Fitting a nanobody to a HicB family antitoxin

A tyrosine on a strand of the target, a HicB family antitoxin from Cytophagales, offers a binder both an aromatic face and a hydroxyl. Around it lie hydrophobic side chains, acidic loops and a helix. Every structure here is computed, and every verdict on binding comes from prediction rather than measurement.

The target sequence: MEKPRLYKIIITRDPDEGFYVAEIPTLSPCITYGETLSEALKMAKEAIEGVIESRLENGYPIPDDNEMLQQQQTQFETIITIDRNSADYHSIAV

The starting nanobody: DVQLQASGGGSVQAGGSLRLSCVASQNPYTLKLAGWYRQVPGSQRERVALIDFARPKDAGSVEGRFTISRDNAKNSIYLQMNNLKPEDSAVYYCRAISGNGYWGQGTQVTVSS

Residues are numbered sequentially along each chain, not by an antibody scheme. All changes are in the nanobody. Each trial builds on the best design so far, the template, and its changes are kept only if it improves on it.

Which is predicted to bind more tightly, the template or the Y29F, L33I, L50A variant? Result: the template. The variant has no reliable pose. In the template, CDR1's Leu33 rests on target Val21, Ile31 and Tyr33, and CDR2's Leu50 on target Phe19 and Tyr33. Reshaping one leucine and shortening the other may loosen this hydrophobic cluster.

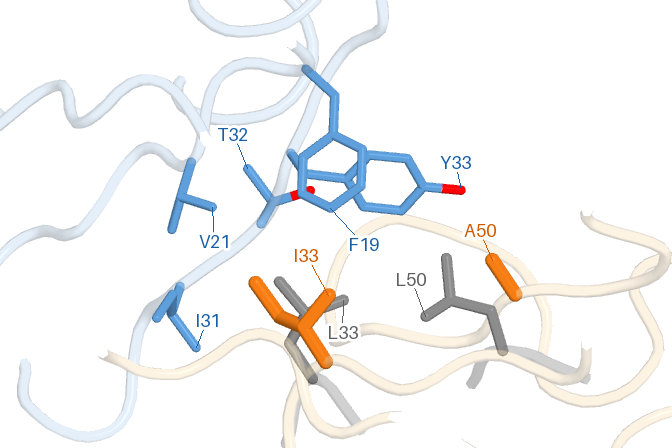
L33I and L50A near target Phe19, Val21, Ile31 and Tyr33, with old side chains gray, new ones orange and target residues blue. Dashes in these pictures mark polar contacts in a single prediction; some don't hold up in repeat predictions, and the text doesn't count them.

Do Y29N, K32R, D52G and S98G raise predicted binding? Result: no, it stays about level. Binder Arg32 meets target Pro29 as the lysine did, while Asn29 only grazes it. Gly52 gives up the aspartate's hydrogen bond to target Thr32, but framework Arg47 gains a salt bridge to target Glu35, perhaps compensating.

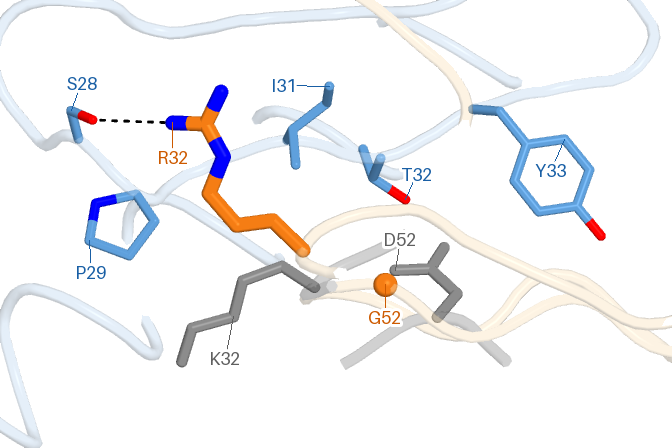
D52G and K32R near target Pro29, Ile31, Thr32 and Tyr33.

Are Y29T, L33F, R95S and I97R predicted to strengthen or weaken binding? Result: to weaken it greatly. No dependable pose emerges. In the template's CDR3, Arg95 pairs with target Asp14 and Asp16, and Ile97 lies against target Phe19. Removing a useful charge and adding one at a hydrophobic contact could both hurt.

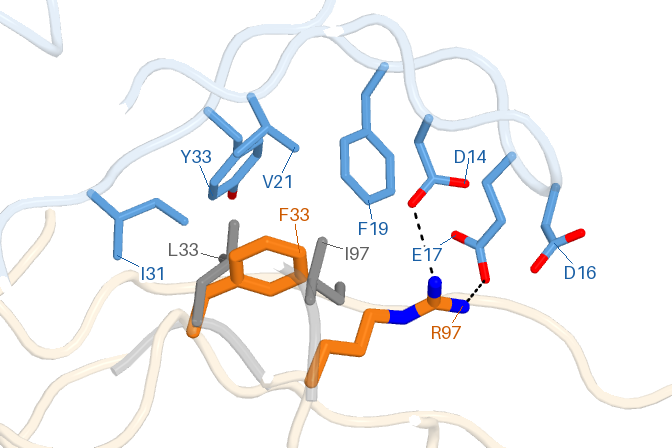
L33F and I97R near target Asp16, Phe19, Val21 and Ile31.

Does the prediction favor the template or L33N, D52W and S98Q? Result: the template, by far. The variant's placement is uncertain. Asparagine puts a polar amide where leucine met hydrophobic partners, and tryptophan may be too bulky for the aspartate's place beside target Thr32.

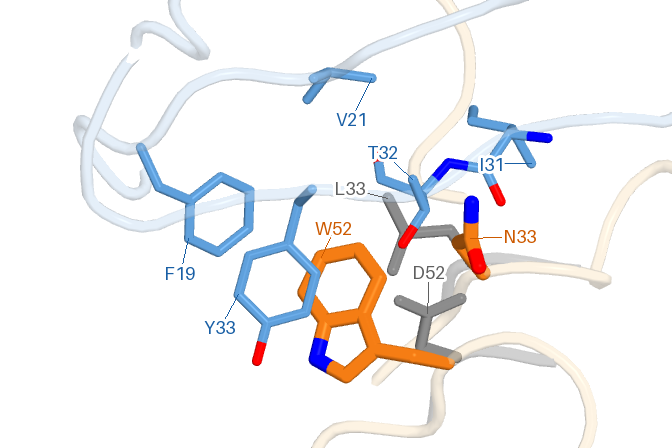
D52W and L33N laid onto the earlier pose, near target Val21, Ile31, Thr32 and Tyr33.

Do Y29F, K32R, L33P and R55Y improve modelled binding? Result: no, they lower it. The template's Arg55, in CDR2, hydrogen-bonds to target Tyr33, lies against Met43 and pairs with Glu39. Tyrosine lacks its charge, and proline may distort CDR1, though an unsettled pose leaves both ideas open.

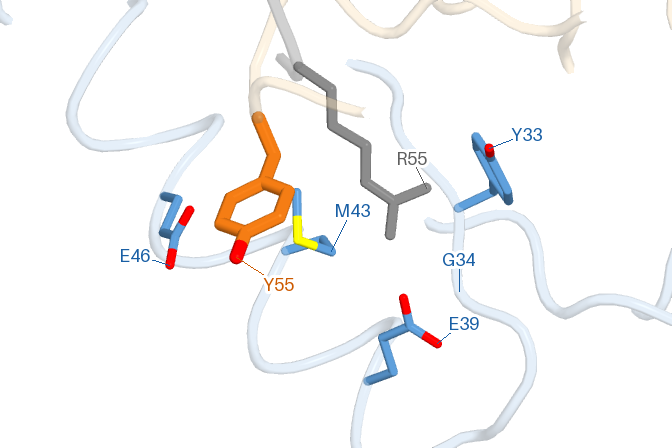
R55Y near target Tyr33, Glu39 and Met43.

Should we expect stronger or weaker binding from L33F, L50P, R95S and S98N? Result: much weaker. The variant cannot be placed with confidence. Serine cannot replace Arg95's salt bridges, and proline at binder position 50 removes a leucine from the hydrophobic cluster and may disturb its strand.

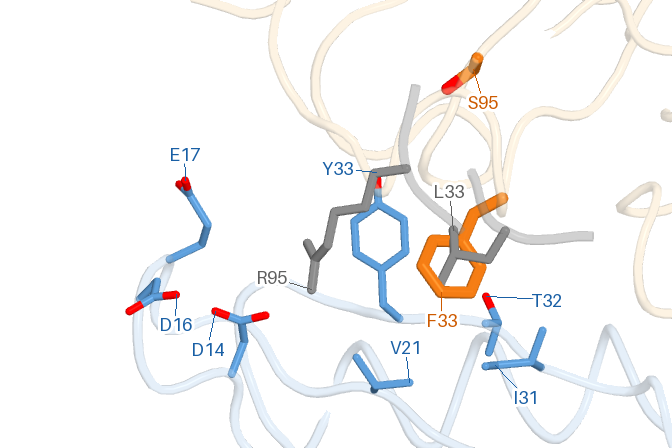
L33F and R95S near target Asp14, Asp16, Val21 and Ile31.

Which is the tighter predicted binder, the L50Y, D52Y, R55N variant or the template? Result: the template, by a wide margin. All three original CDR2 residues touch target Tyr33. Two new rings may crowd it, and asparagine lacks arginine's reach, but there is no trustworthy pose to check.

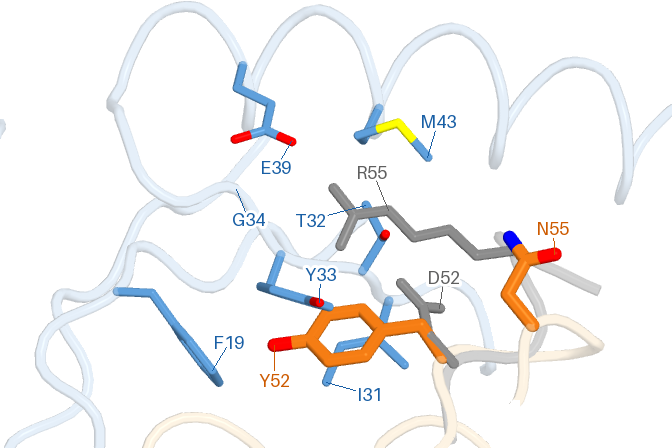
D52Y and R55N laid onto the earlier pose, near target Thr32, Tyr33 and Glu39.

Do F53T, S98N and G101T raise predicted binding? Result: they do, greatly, and this becomes the template. Phe53 in CDR2 had no steady contact. Thr53 nestles against target Cys30 and Ala47 and hydrogen-bonds to the backbone of Ile31, including a backbone-to-backbone bond like those between paired strands. Binder Arg47 also gains a salt bridge to target Glu35. Asn98 and Thr101 only brush the target, so Thr53 is the likeliest contributor, though it is not tested alone.

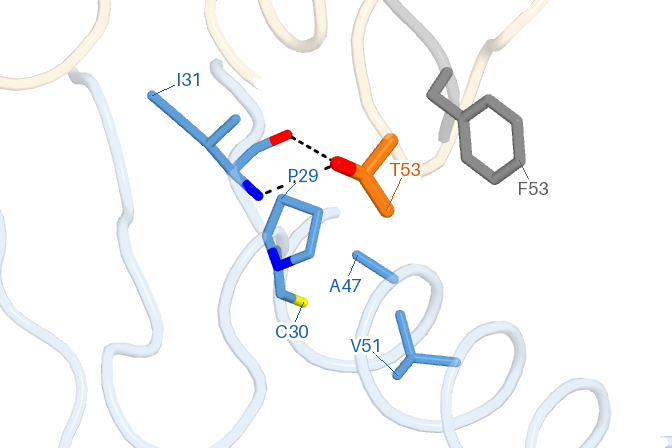
F53T near target Cys30, Ile31 and Ala47.

Are Y29Q, L33N and D52K predicted to strengthen or weaken binding? Result: to weaken it sharply. No convincing pose is found. Asparagine again replaces a hydrophobic contact, while lysine reverses the charge of Asp52, which hydrogen-bonds to target Thr32 and the Tyr33 backbone in the template.

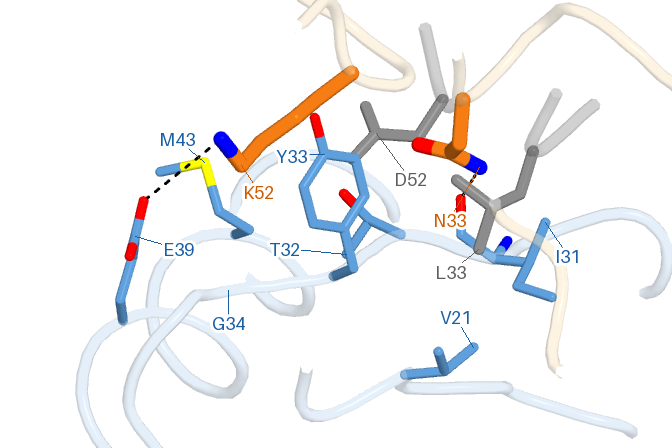
D52K and L33N near target Val21, Ile31, Thr32 and Tyr33.

Which should bind more tightly in the model, the template or Y29G, T30I, L33F and A54I? Result: the template. Binder Phe33 adds target Phe19 to the leucine's partners, but Gly29 loses target Pro29 and Ile30 finds no partner. Ile54 meets the target helix at Met43 and Ala47, while neighboring Thr53 loses Ala47, suggesting that the extra bulk displaces CDR2.

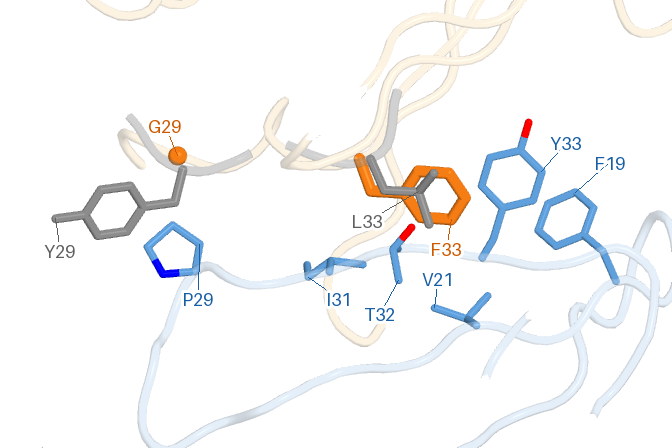
L33F and Y29G near target Phe19, Val21, Pro29 and Ile31.

Do L33W, T53M, A54L and R55Q increase computed binding? Result: no, it drops steeply. The pose becomes uncertain. Three side chains grow at existing contacts, methionine lacks Thr53's hydroxyl, and glutamine lacks Arg55's charge. Any of these might be responsible.

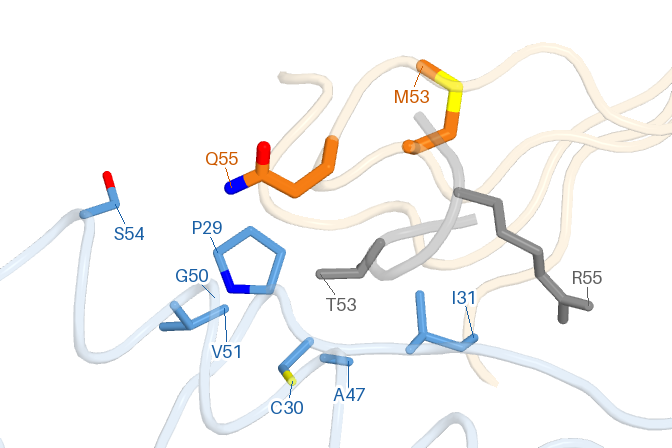
R55Q and T53M laid onto the earlier pose, near target Cys30, Ile31 and Ala47.

Will Y29W, L50R, R55K and I97T strengthen or weaken predicted binding? Result: weaken it greatly. With no reliable pose, we can only infer why. Binder Leu50 and Ile97 both cover target Phe19, and both become more polar. Lysine keeps Arg55's charge but has fewer hydrogen-bond donors.

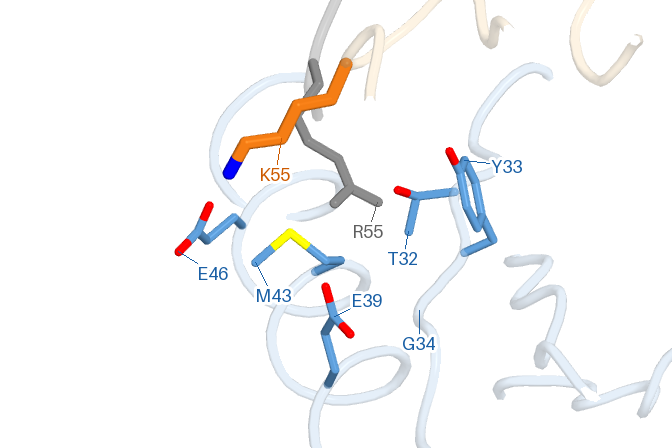
R55K near target Thr32, Tyr33 and Glu39.

Which is predicted to bind more tightly, the template or Y29N, K32A, L33F and N100Q? Result: the variant, which becomes the template. Binder Phe33 spans target Phe19, Val21, Ile31 and Tyr33, extending the leucine's coverage. Asn29 keeps contact with target Pro29, Ala32 only skims it, and Gln100 has no steady partner. The broader hydrophobic contact plausibly helps, although L33F also appears in earlier variants that fared worse, so its company matters.

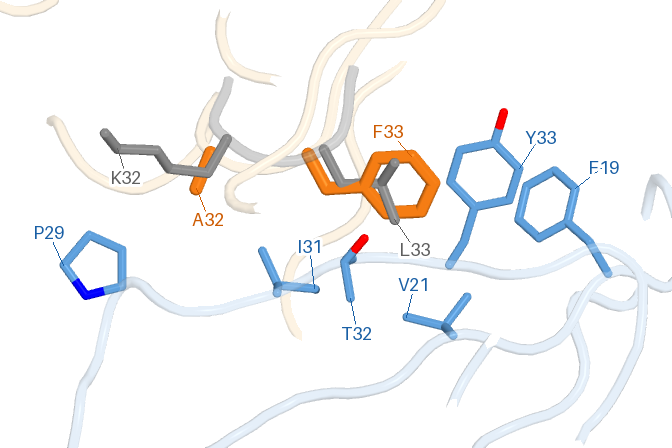
L33F and K32A near target Phe19, Val21, Pro29 and Ile31.

Do N29G, T30I and A54I raise predicted binding? Result: no, they lower it greatly. Gly29 keeps little contact with target Pro29, and Ile30 again has no partner. Ile54 adds contact with target Thr32, but binder Thr53 loses target Ala47, and Arg55 loses its packing and backbone hydrogen bond with target Tyr33. The larger side chain may be pushing its neighbors away.

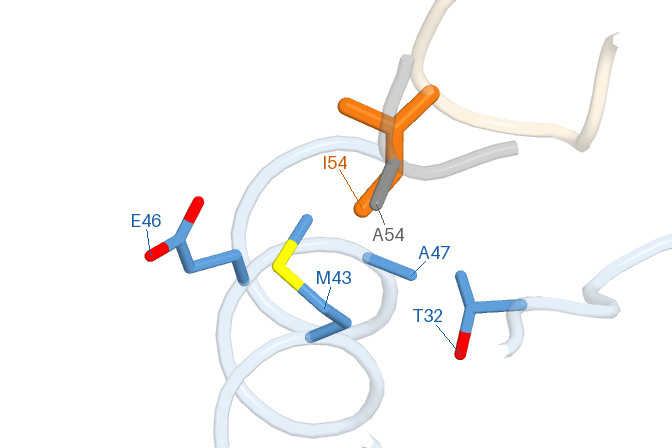
A54I near target Thr32, Met43 and Ala47.

Are A54N, R55A, R95Y and T101N expected to strengthen or weaken binding? Result: to weaken it greatly. Asn54 hydrogen-bonds to the target helix backbone, but Ala55 keeps none of the arginine's contacts, and Tyr95 gives up the salt bridges to target Asp14 and Asp16. Losing both arginines probably outweighs the new bonds.

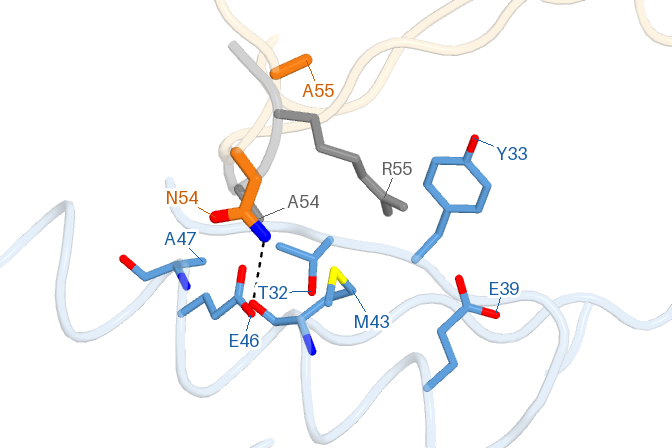
A54N and R55A near target Tyr33, Met43 and Ala47.

Does the prediction favor F33Y, A54P and R55L, or the template? Result: the template, by far. The binder's new tyrosine hydrogen-bonds to target Asp14 but no longer packs against Phe19. Pro54 and Leu55 both lose steady contact with the target, so a weakened CDR2 grip is a likely cause.

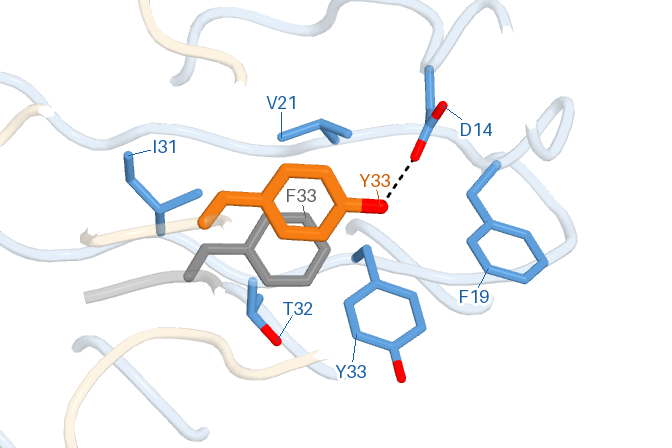
F33Y near target Asp14, Phe19, Val21 and Ile31.

Do A32D, F33M and R95K improve predicted binding? Result: no, it is about the same, and the template stays. Binder Met33 keeps all the phenylalanine's partners, Lys95 keeps the salt bridges to target Asp14 and Asp16, and Asp32 rests on target Pro29. Preserving hydrophobic coverage and positive charge seems sufficient here.

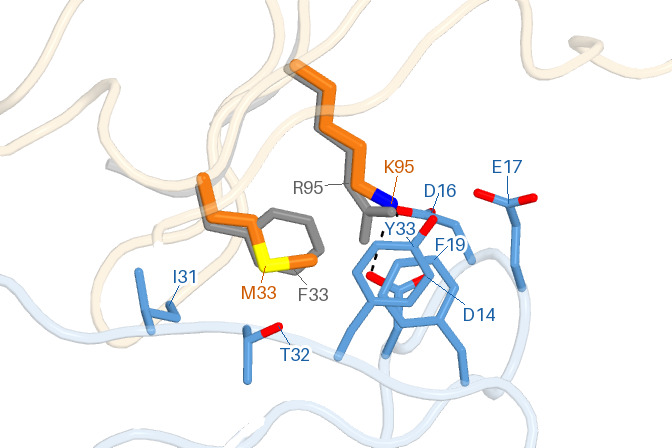
F33M and R95K near target Asp14, Asp16, Phe19 and Ile31.

The best design carries F53T, S98N and G101T together with Y29N, K32A, L33F and N100Q. It has a confidently modelled interface and is predicted to bind far better than the start.

Its sequence: DVQLQASGGGSVQAGGSLRLSCVASQNPNTLAFAGWYRQVPGSQRERVALIDTARPKDAGSVEGRFTISRDNAKNSIYLQMNNLKPEDSAVYYCRAINGQTYWGQGTQVTVSS

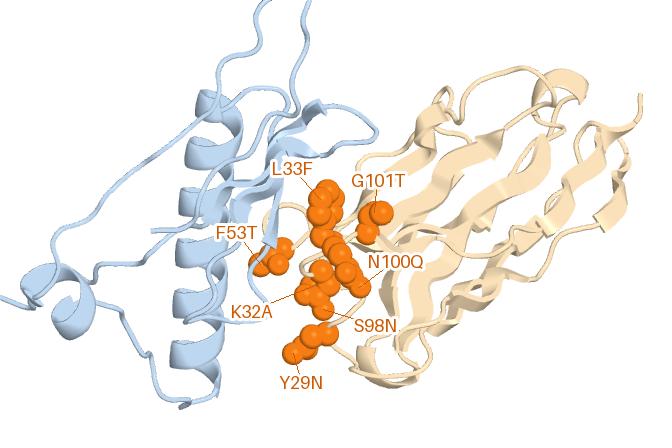
The final complex, with the target pale blue, the binder pale orange and side chains that differ from the start as orange spheres.

What, then, does this target want? The predictions favor phenylalanine or methionine at binder position 33, covering target Phe19, Val21, Ile31 and Tyr33, with binder Leu50 and Ile97 alongside. In CDR2 they favor Thr53 against the target Ile31 backbone, a small Ala54 against the helix, and Arg55 reaching target Thr32, Tyr33 and Met43. Binder position 95 suits arginine or lysine, facing target Asp14 and Asp16. Framework Tyr37 and Arg47 engage target Glu17, but neither is varied.

Binder positions 29 and 32 look more tolerant, and Asp52 can give way to glycine in one combination. The predictions discourage bulk at 52 to 54, polar replacements in the hydrophobic cluster, replacing Arg55, and removing the charge at 95. Because every trial combines changes, each of these preferences remains an inference.